The target is a BclA C-terminal domain-containing protein from Lachnospiraceae, possibly a single domain of it.

Target sequence: MPLVFDRNGAVLGDAVVHGQNSPDITIRQPGTYYVSFHGAVTPGPGAAFPLSVRLFLTSQGTEVAGASAVHTFTAPGTTAGMSFSQILDVSSAPAVLQVNSEGGGFIYGEVNICVIKLY

Starting nanobody, numbered sequentially along the chain: EVQLQASGGGLVQPGGSLRLSCAASGITISDAFLSWYRQAPGKQREVVATILPDGRTFYQDSVEGRFTISRDMAKNTVYLQMNSLKPEDTAVYFCNAILLDPRVEEYWGQGTQVTVSS

Backbone model:
Amino acid sequence: MPLVFDRNGAVLGDAVVHGQNSPDITIRQPGTYYVSFHGAVTPGPGAAFPLSVRLFLTSQGTEVAGASAVHTFTAPGTTAGMSFSQILDVSSAPAVLQVNSEGGGFIYGEVNICVIKLY
Amino acid sequence: EVQLQASGGGLVQPGGSLRLSCAASGITISDAFLSWYRQAPGKQREVVATILPDGRTFYQDSVEGRFTISRDMAKNTVYLQMNSLKPEDTAVYFCNAILLDPRVEEYWGQGTQVTVSS
Repeated sequence: MPLVFDRNGAVLGDAVVHGQNSPDITIRQPGTYYVSFHGAVTPGPGAAFPLSVRLFLTSQGTEVAGASAVHTFTAPGTTAGMSFSQILDVSSAPAVLQVNSEGGGFIYGEVNICVIKLY
Repeated sequence: EVQLQASGGGLVQPGGSLRLSCAASGITISDAFLSWYRQAPGKQREVVATILPDGRTFYQDSVEGRFTISRDMAKNTVYLQMNSLKPEDTAVYFCNAILLDPRVEEYWGQGTQVTVSS
């Protein structure tokens, strides 16, 4: 399920657009981009352990290789800081990026995504 | 509090060289993504060169091999050495800094005009 960003880090420059409370981050220009994600993840109520979460970036619905993170929780009431970064080549615009999760229901805090056009 | 002061623009003949400087205060450039952008009249602003905190550099195809982005940590300054200048390089040039930790902040310098004409 894609994460919804109600606050973010910089969605930077004229080439990138994000609507408030949206999972979508839209790249409006072709180019090469640095993408960085950081967030805190906590198991949701009623979870069974061990419980794994995988976060991963998609571009136009396709997973971006290397832009993912995995964590395994062994107990309730624990929080993991999860992050990834990747350089992404965008050959045609617009391109919609999302951060997706799998593994169960999780609570997200302090999520932050930055998309920087390198060239 | 944060300031990026760009300078070094001017009028130059085709084939000439200029070095742009962007002095930073209020941030430490070693932690920053540093970029030079340019905007020609009637055109959208575009990134021409970027240097990452780890020192990797990236260039727009039209400037690769002619322009070099670099940093001087002691002076807290980022540079753009522009060689083999062409009329197509005429634009206002801006420096940009992005910091990711502890949160994402973006800063822009004032523009400096570069004009390449005979």

All structures and effects on binding reported here come from computation, not experiment.

## Design 1: position 104

With leucine in place of Val104 in the binder's CDR3, predicted affinity decreases relative to the starting template. Valine only grazes target Gly9, Asn112 and Cys114, and the variant has no reliable pose to compare. The extra bulk may be a poor fit, and valine stays.

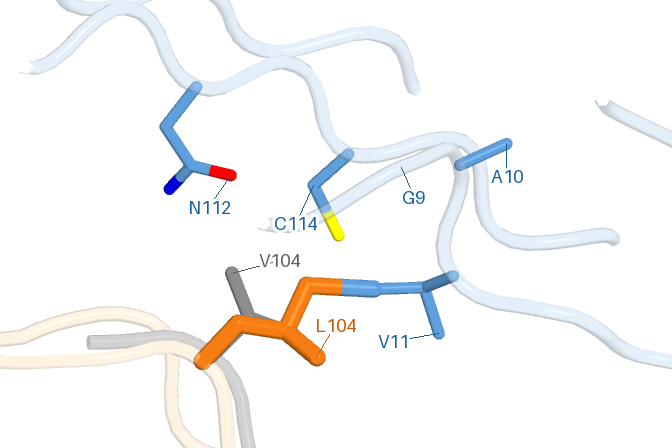
Leucine in place of Val104 near target Val11, Asn112 and Cys114, with the old side chain gray, the new one orange and target residues blue. These views use one predicted model apiece and draw its polar contacts as dashes; the text follows the consensus of the predictions, so the two can differ.

## Design 2: position 33

With leucine in place of Phe33 in CDR1, engagement with the target likely intensifies. Both side chains rest against target Tyr34 and Ile116. Binder Leu52 and Leu100 now also reach Tyr34, and Ile98 reaches target Cys114, although binder Gln44 loses a hydrogen bond to target Gln29. The smaller residue may let its hydrophobic neighbors settle closer. This design becomes the template.

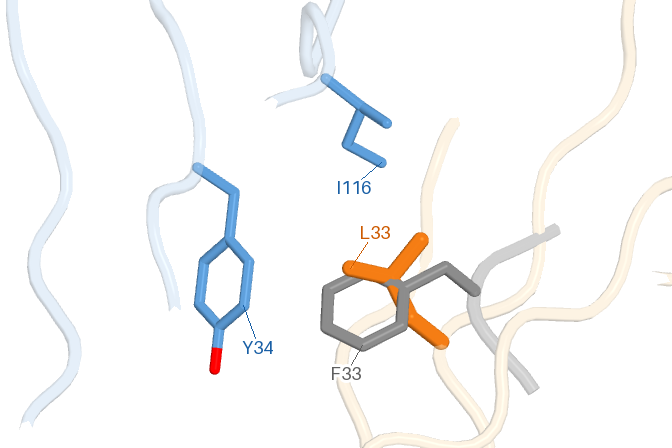
Leucine in place of Phe33, with target Tyr34 and Ile116.

## Design 3: position 106

Should tyrosine stand in place of Glu106 in CDR3, recognition of the target is predicted to deteriorate sharply. Glutamate lies against target Val11, whereas the variant cannot be placed with confidence. Either the lost charge or the added ring could be responsible, and the template is unchanged.

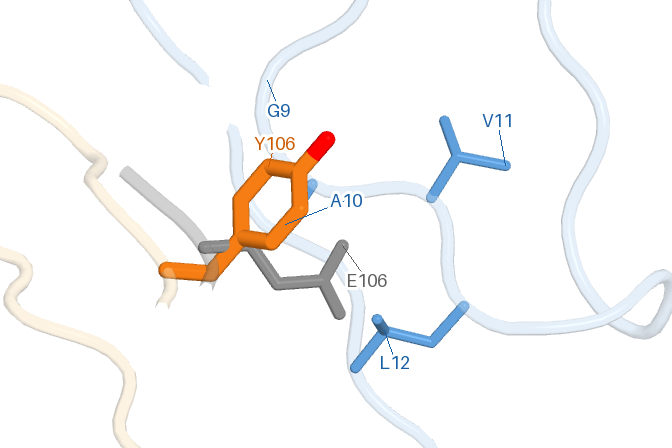
Tyrosine in place of Glu106, with target Gly9 through Leu12.

## Design 4: position 58

Swapping in isoleucine for Phe58 in CDR2 is expected to leave the nanobody a much weaker binder. The phenyl ring packs against target Ile87, Leu118 and Tyr119, and no dependable pose emerges without it. A compact, branched side chain probably cannot cover this patch as a flat ring does, so phenylalanine stays.

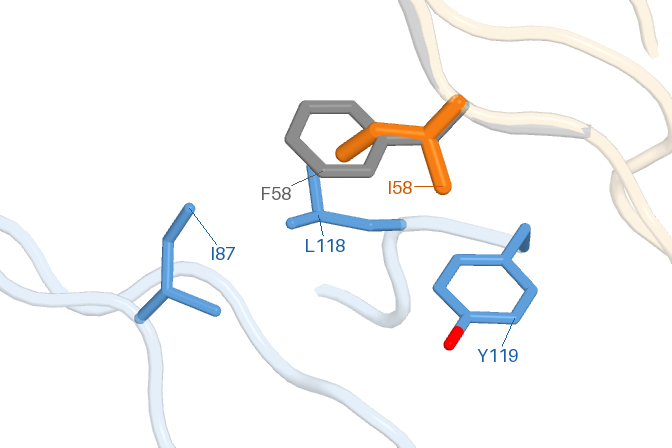
Isoleucine in place of Phe58, with target Ile87, Leu118 and Tyr119 and the variant overlaid on the template's pose.

## Design 5: position 58

The predicted affinity conferred by leucine in place of Phe58 trails far behind the template's. Leucine touches the same three target residues, but the pose shifts. Binder Leu58 and Thr50 gain hydrogen bonds to target Tyr119, while binder Leu33 moves from target Ile116 to Leu118. The salt bridge from binder Arg45 to target Asp14 disappears, as does packing of binder Val47 on target Lys117. The two aliphatic replacements suggest that the ring helps hold the binder's orientation, and it is kept.

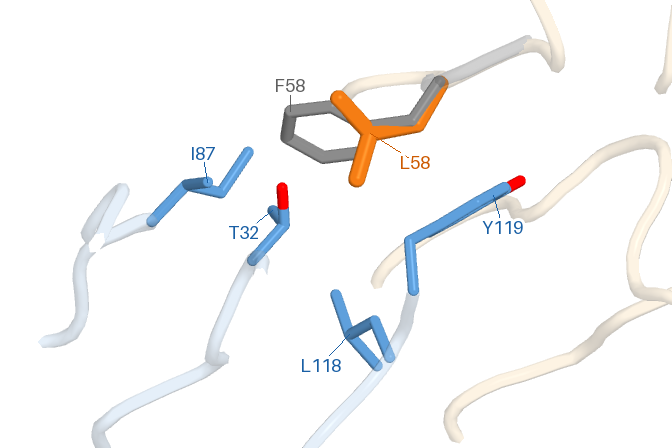
Leucine in place of Phe58, with target Thr32, Ile87, Leu118 and Tyr119 and the old binder overlaid on the new pose.

## Design 6: position 102

With serine in place of Pro102 in CDR3, computed affinity decreases. Proline just brushes target His38 and Asn112. Serine's backbone gains a hydrogen bond to Asn112, but binder Ile98 and Leu100 lose contact with target Val11 and Cys114, respectively. Proline's rigidity may shape the loop for that packing, and it remains in the template.

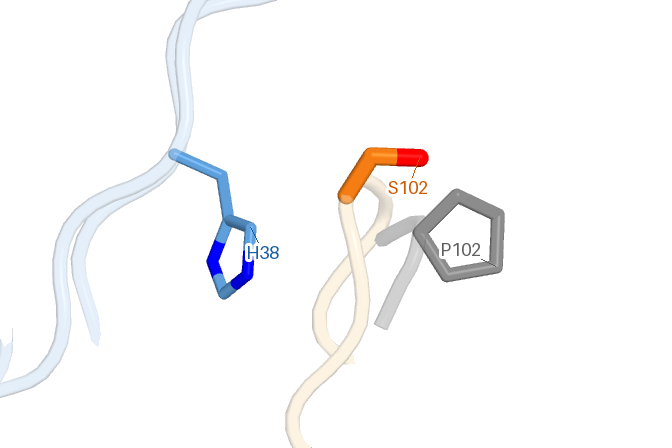
Serine in place of Pro102, with target His38.

## Design 7: position 33

With methionine in place of Leu33, engagement likely fades markedly. Leucine sits against target Tyr34 and Ile116, while the variant yields no trustworthy pose. Methionine is also hydrophobic but longer and more flexible, so this site appears to select for shape. Leucine is retained.

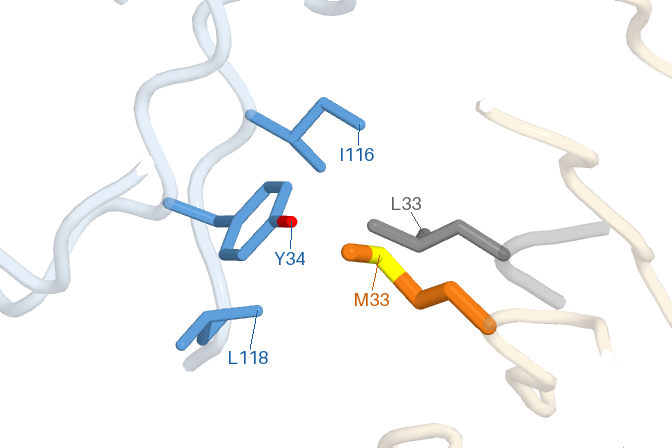
Methionine in place of Leu33, with target Tyr34, Ile116 and Leu118.

## Design 8: position 56

Should tyrosine stand in place of Arg56 in CDR2, modelled recognition deteriorates greatly. Arginine makes only glancing contact with target Ile87, and the variant's pose is uncertain. So light a contact does not explain the loss. Arginine stays.

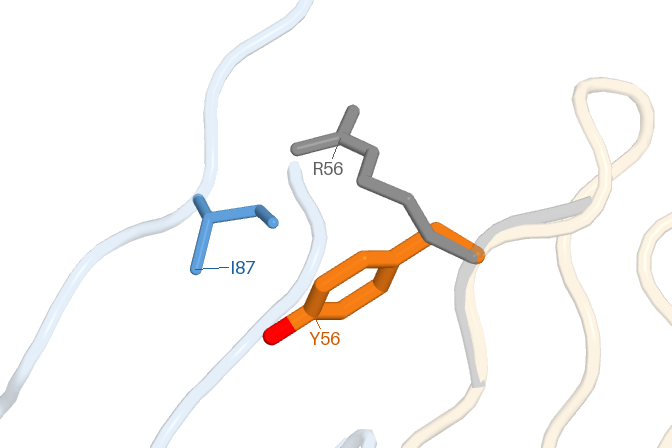
Tyrosine in place of Arg56, with target Ile87 and the variant overlaid on the template's pose.

## Design 9: position 106

Swapping in leucine for Glu106 is predicted to make a far weaker binder. The side chain's contact moves from target Val11 to Leu12. Binder Ile98 loses target Val11 and Cys114, and the salt bridge between binder Arg45 and target Asp14 breaks. Together with the tyrosine result, this suggests that a polar, charged residue suits the position despite its hydrophobic neighbor. Glutamate is kept.

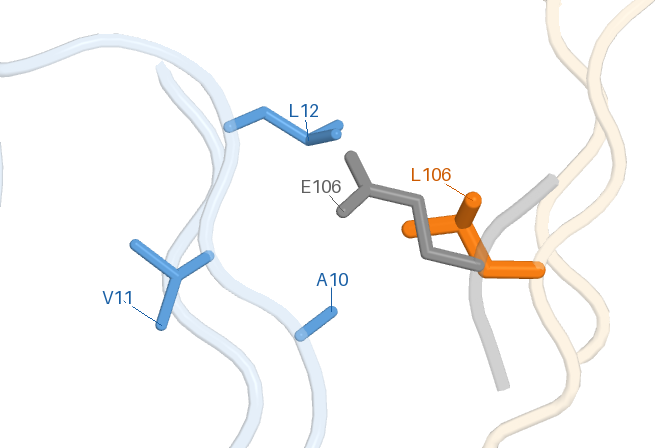
Leucine in place of Glu106, with target Ala10, Val11 and Leu12.

## Design 10: positions 59 and 104

The predicted affinity conferred by isoleucine in place of Tyr59 in CDR2, together with asparagine in place of Val104, exceeds that of the template. Either residue at 59 hardly meets target Tyr119. Asparagine preserves the packing that valine makes in this template on target Val11, Asn112 and Cys114. Able to both donate and accept hydrogen bonds, it also bonds to the backbone and side chain of target Ser36 and to Asn112, which its own backbone engages too.

Nearby, the backbone of binder Pro102 bonds to target His38, and binder Arg103 meets Asn112. Binder Phe58, Ile98 and Leu100 lose contact with target Ile87, Val11 and Cys114, respectively. The new polar network is a plausible source of the gain, but this design cannot separate the two replacements. Both enter the template.

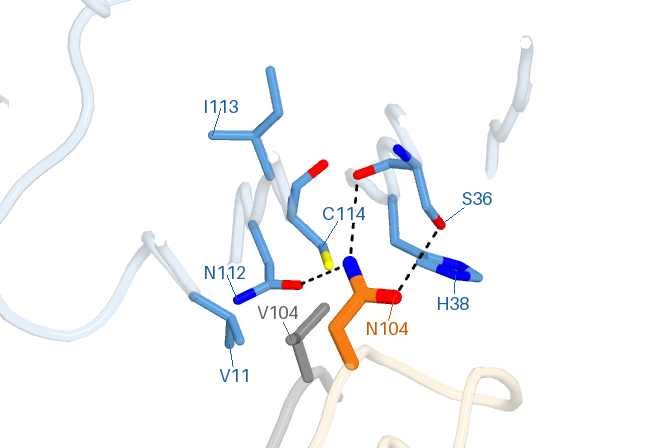
Asparagine in place of Val104, with target Val11, Ser36, His38 and Asn112 through Cys114.

## Design 11: position 104

With glycine in place of Asn104, predicted affinity decreases steeply. Glycine has no side chain to bond with target Ser36 and Asn112 or to pack on Val11 and Cys114, and no reliable pose is found. Added loop flexibility may compound the loss. Asparagine stays.

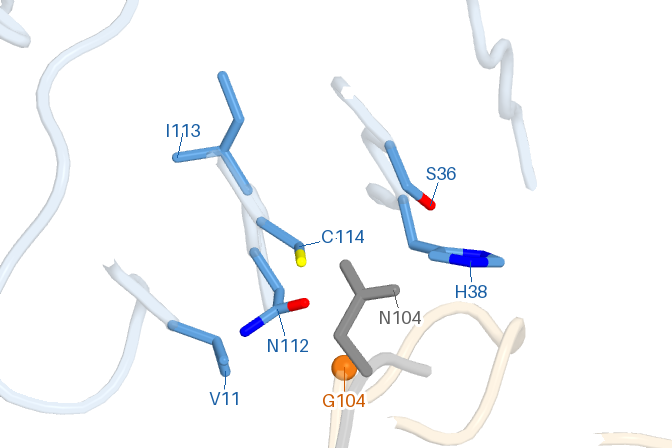
Glycine in place of Asn104, with target Val11, Ser36, His38 and Asn112 through Cys114 and the variant overlaid on the template's pose.

## Design 12: position 101

With serine in place of Asp101 in CDR3, engagement likely intensifies. Both residues merely skim target His38, so the contacts do not account for the gain. Removing a negative charge at the rim of the interface may help. Serine is carried forward.

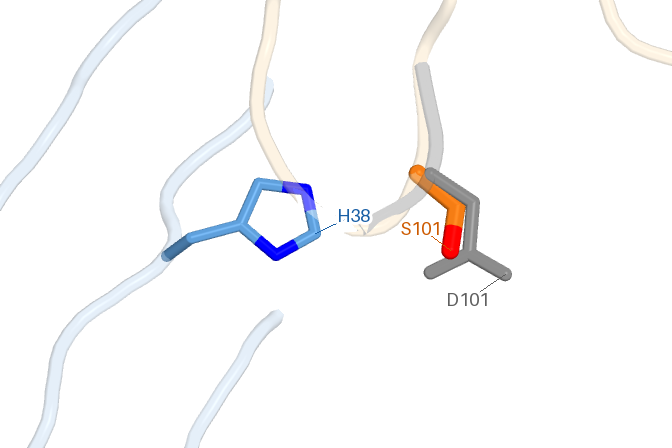
Serine in place of Asp101, with target His38.

## Design 13: position 102

Should valine stand in place of Pro102, recognition is expected to deteriorate. The backbone hydrogen bond to target His38 gives way to a faint contact. Target Asn112 also loses its packing with binder Arg103 and its bond to the backbone of binder Asn104. As with serine, the neighbors suffer, which supports a loop-shaping role for proline. The template is unchanged.

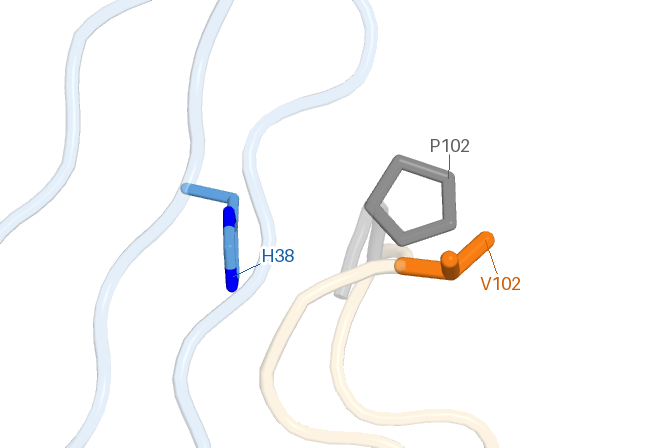
Valine in place of Pro102, with target His38.

## Design 14: position 99

Swapping in arginine for Leu99 in CDR3 is predicted to make the nanobody a stronger binder. Neither residue keeps a steady contact with the target, though binder Asn104 gains packing on target Ser36. The effect is presumably indirect, perhaps through loop conformation or charge. This design becomes the template.

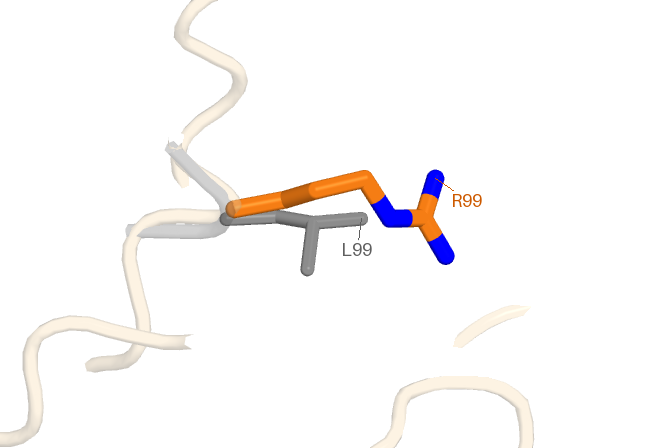
Arginine in place of Leu99, with no target residue close enough to be drawn.

## Design 15: position 104

The computed affinity conferred by threonine in place of Asn104 falls far below the template's. Threonine packs on target Val11 and Cys114 but forms none of asparagine's hydrogen bonds to Ser36 and Asn112. Binder Arg103 also loses its bond to the backbone of target Glu110, and binder Val47 leaves target Lys117. A short hydroxyl side chain apparently lacks the amide's reach and geometry, so asparagine remains.

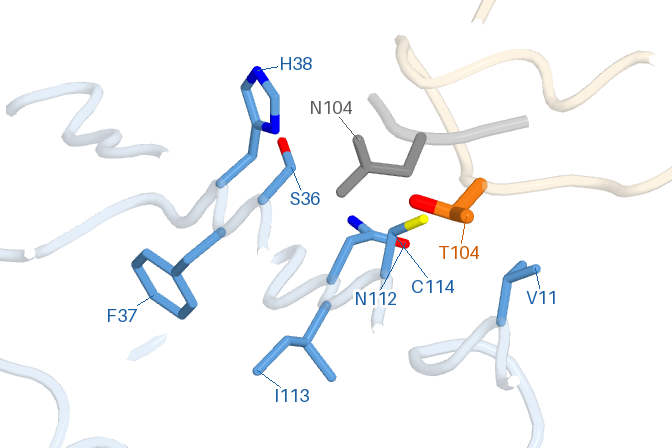
Threonine in place of Asn104, with target Val11, Ser36 through His38 and Asn112 through Cys114.

## Design 16: position 104

With proline in place of Asn104, predicted affinity decreases greatly. Proline packs on target Val11, Asn112 and Cys114 but has neither a side-chain amide nor a backbone NH, and the position's hydrogen bonds vanish. So do those from the backbones of binder Leu100 and Pro102 to target His38, and from binder Arg103 to target Glu110. Asparagine seems to anchor this whole stretch of loop, and it is retained.

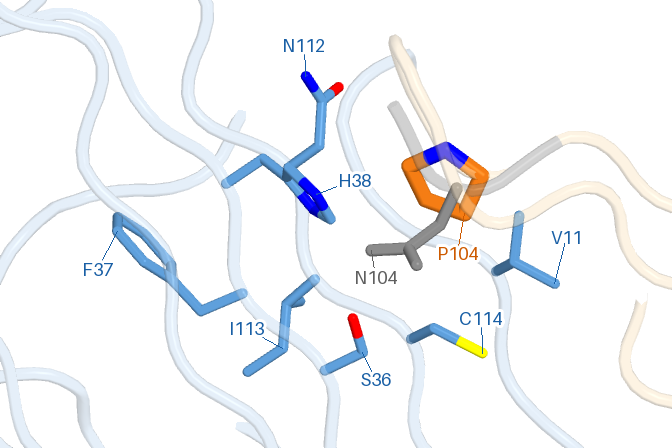
Proline in place of Asn104, with target Val11, Ser36 through His38 and Asn112 through Cys114.

## What the predictions favor

Design 14 is the best overall, with a confidently modelled interface and far stronger predicted binding than the starting nanobody. It carries Leu33, Ile59, Arg99, Ser101 and Asn104.

Final sequence: EVQLQASGGGLVQPGGSLRLSCAASGITISDALLSWYRQAPGKQREVVATILPDGRTFIQDSVEGRFTISRDMAKNTVYLQMNSLKPEDTAVYFCNAIRLSPRNEEYWGQGTQVTVSS

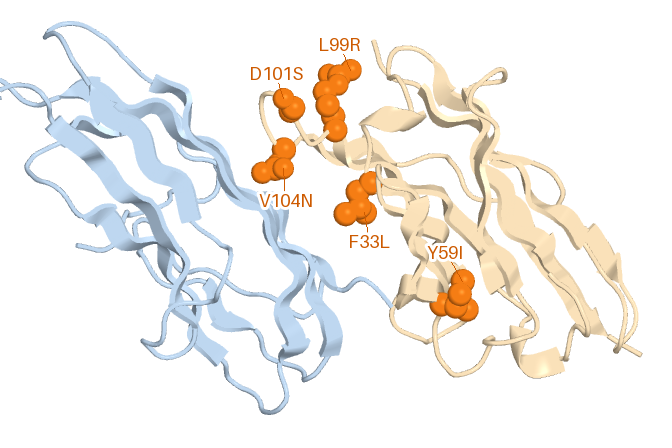
The final complex, with the target pale blue, the binder pale orange and side chains that differ from the start shown as orange spheres.

The predictions favor hydrophobic coverage of two target patches. Binder Leu33, Leu52, Ile98 and Leu100 share the patch formed by target Tyr34, Cys114 and Ile116, with leucine preferred at 33 over phenylalanine and especially methionine. Binder Val47, Thr50 and Phe58 meet the target's C-terminal Lys117 to Tyr119. There Thr50 bonds to the backbone of Leu118, and position 58 favors its aromatic ring over leucine or isoleucine.

The polar surface of target Ser36, His38, Glu110 and Asn112 favors a well-shaped, hydrogen-bonding CDR3. Asparagine at binder position 104 is central, with glycine, threonine and proline all far behind, and proline at 102 is preferred to serine or valine. Serine at 101 and arginine at 99 help with little or no direct contact, while the contribution of Ile59 is unresolved. The predictions argue against trading binder Arg56 for tyrosine, or Glu106 for tyrosine or leucine, even though both sit beside hydrophobic target residues.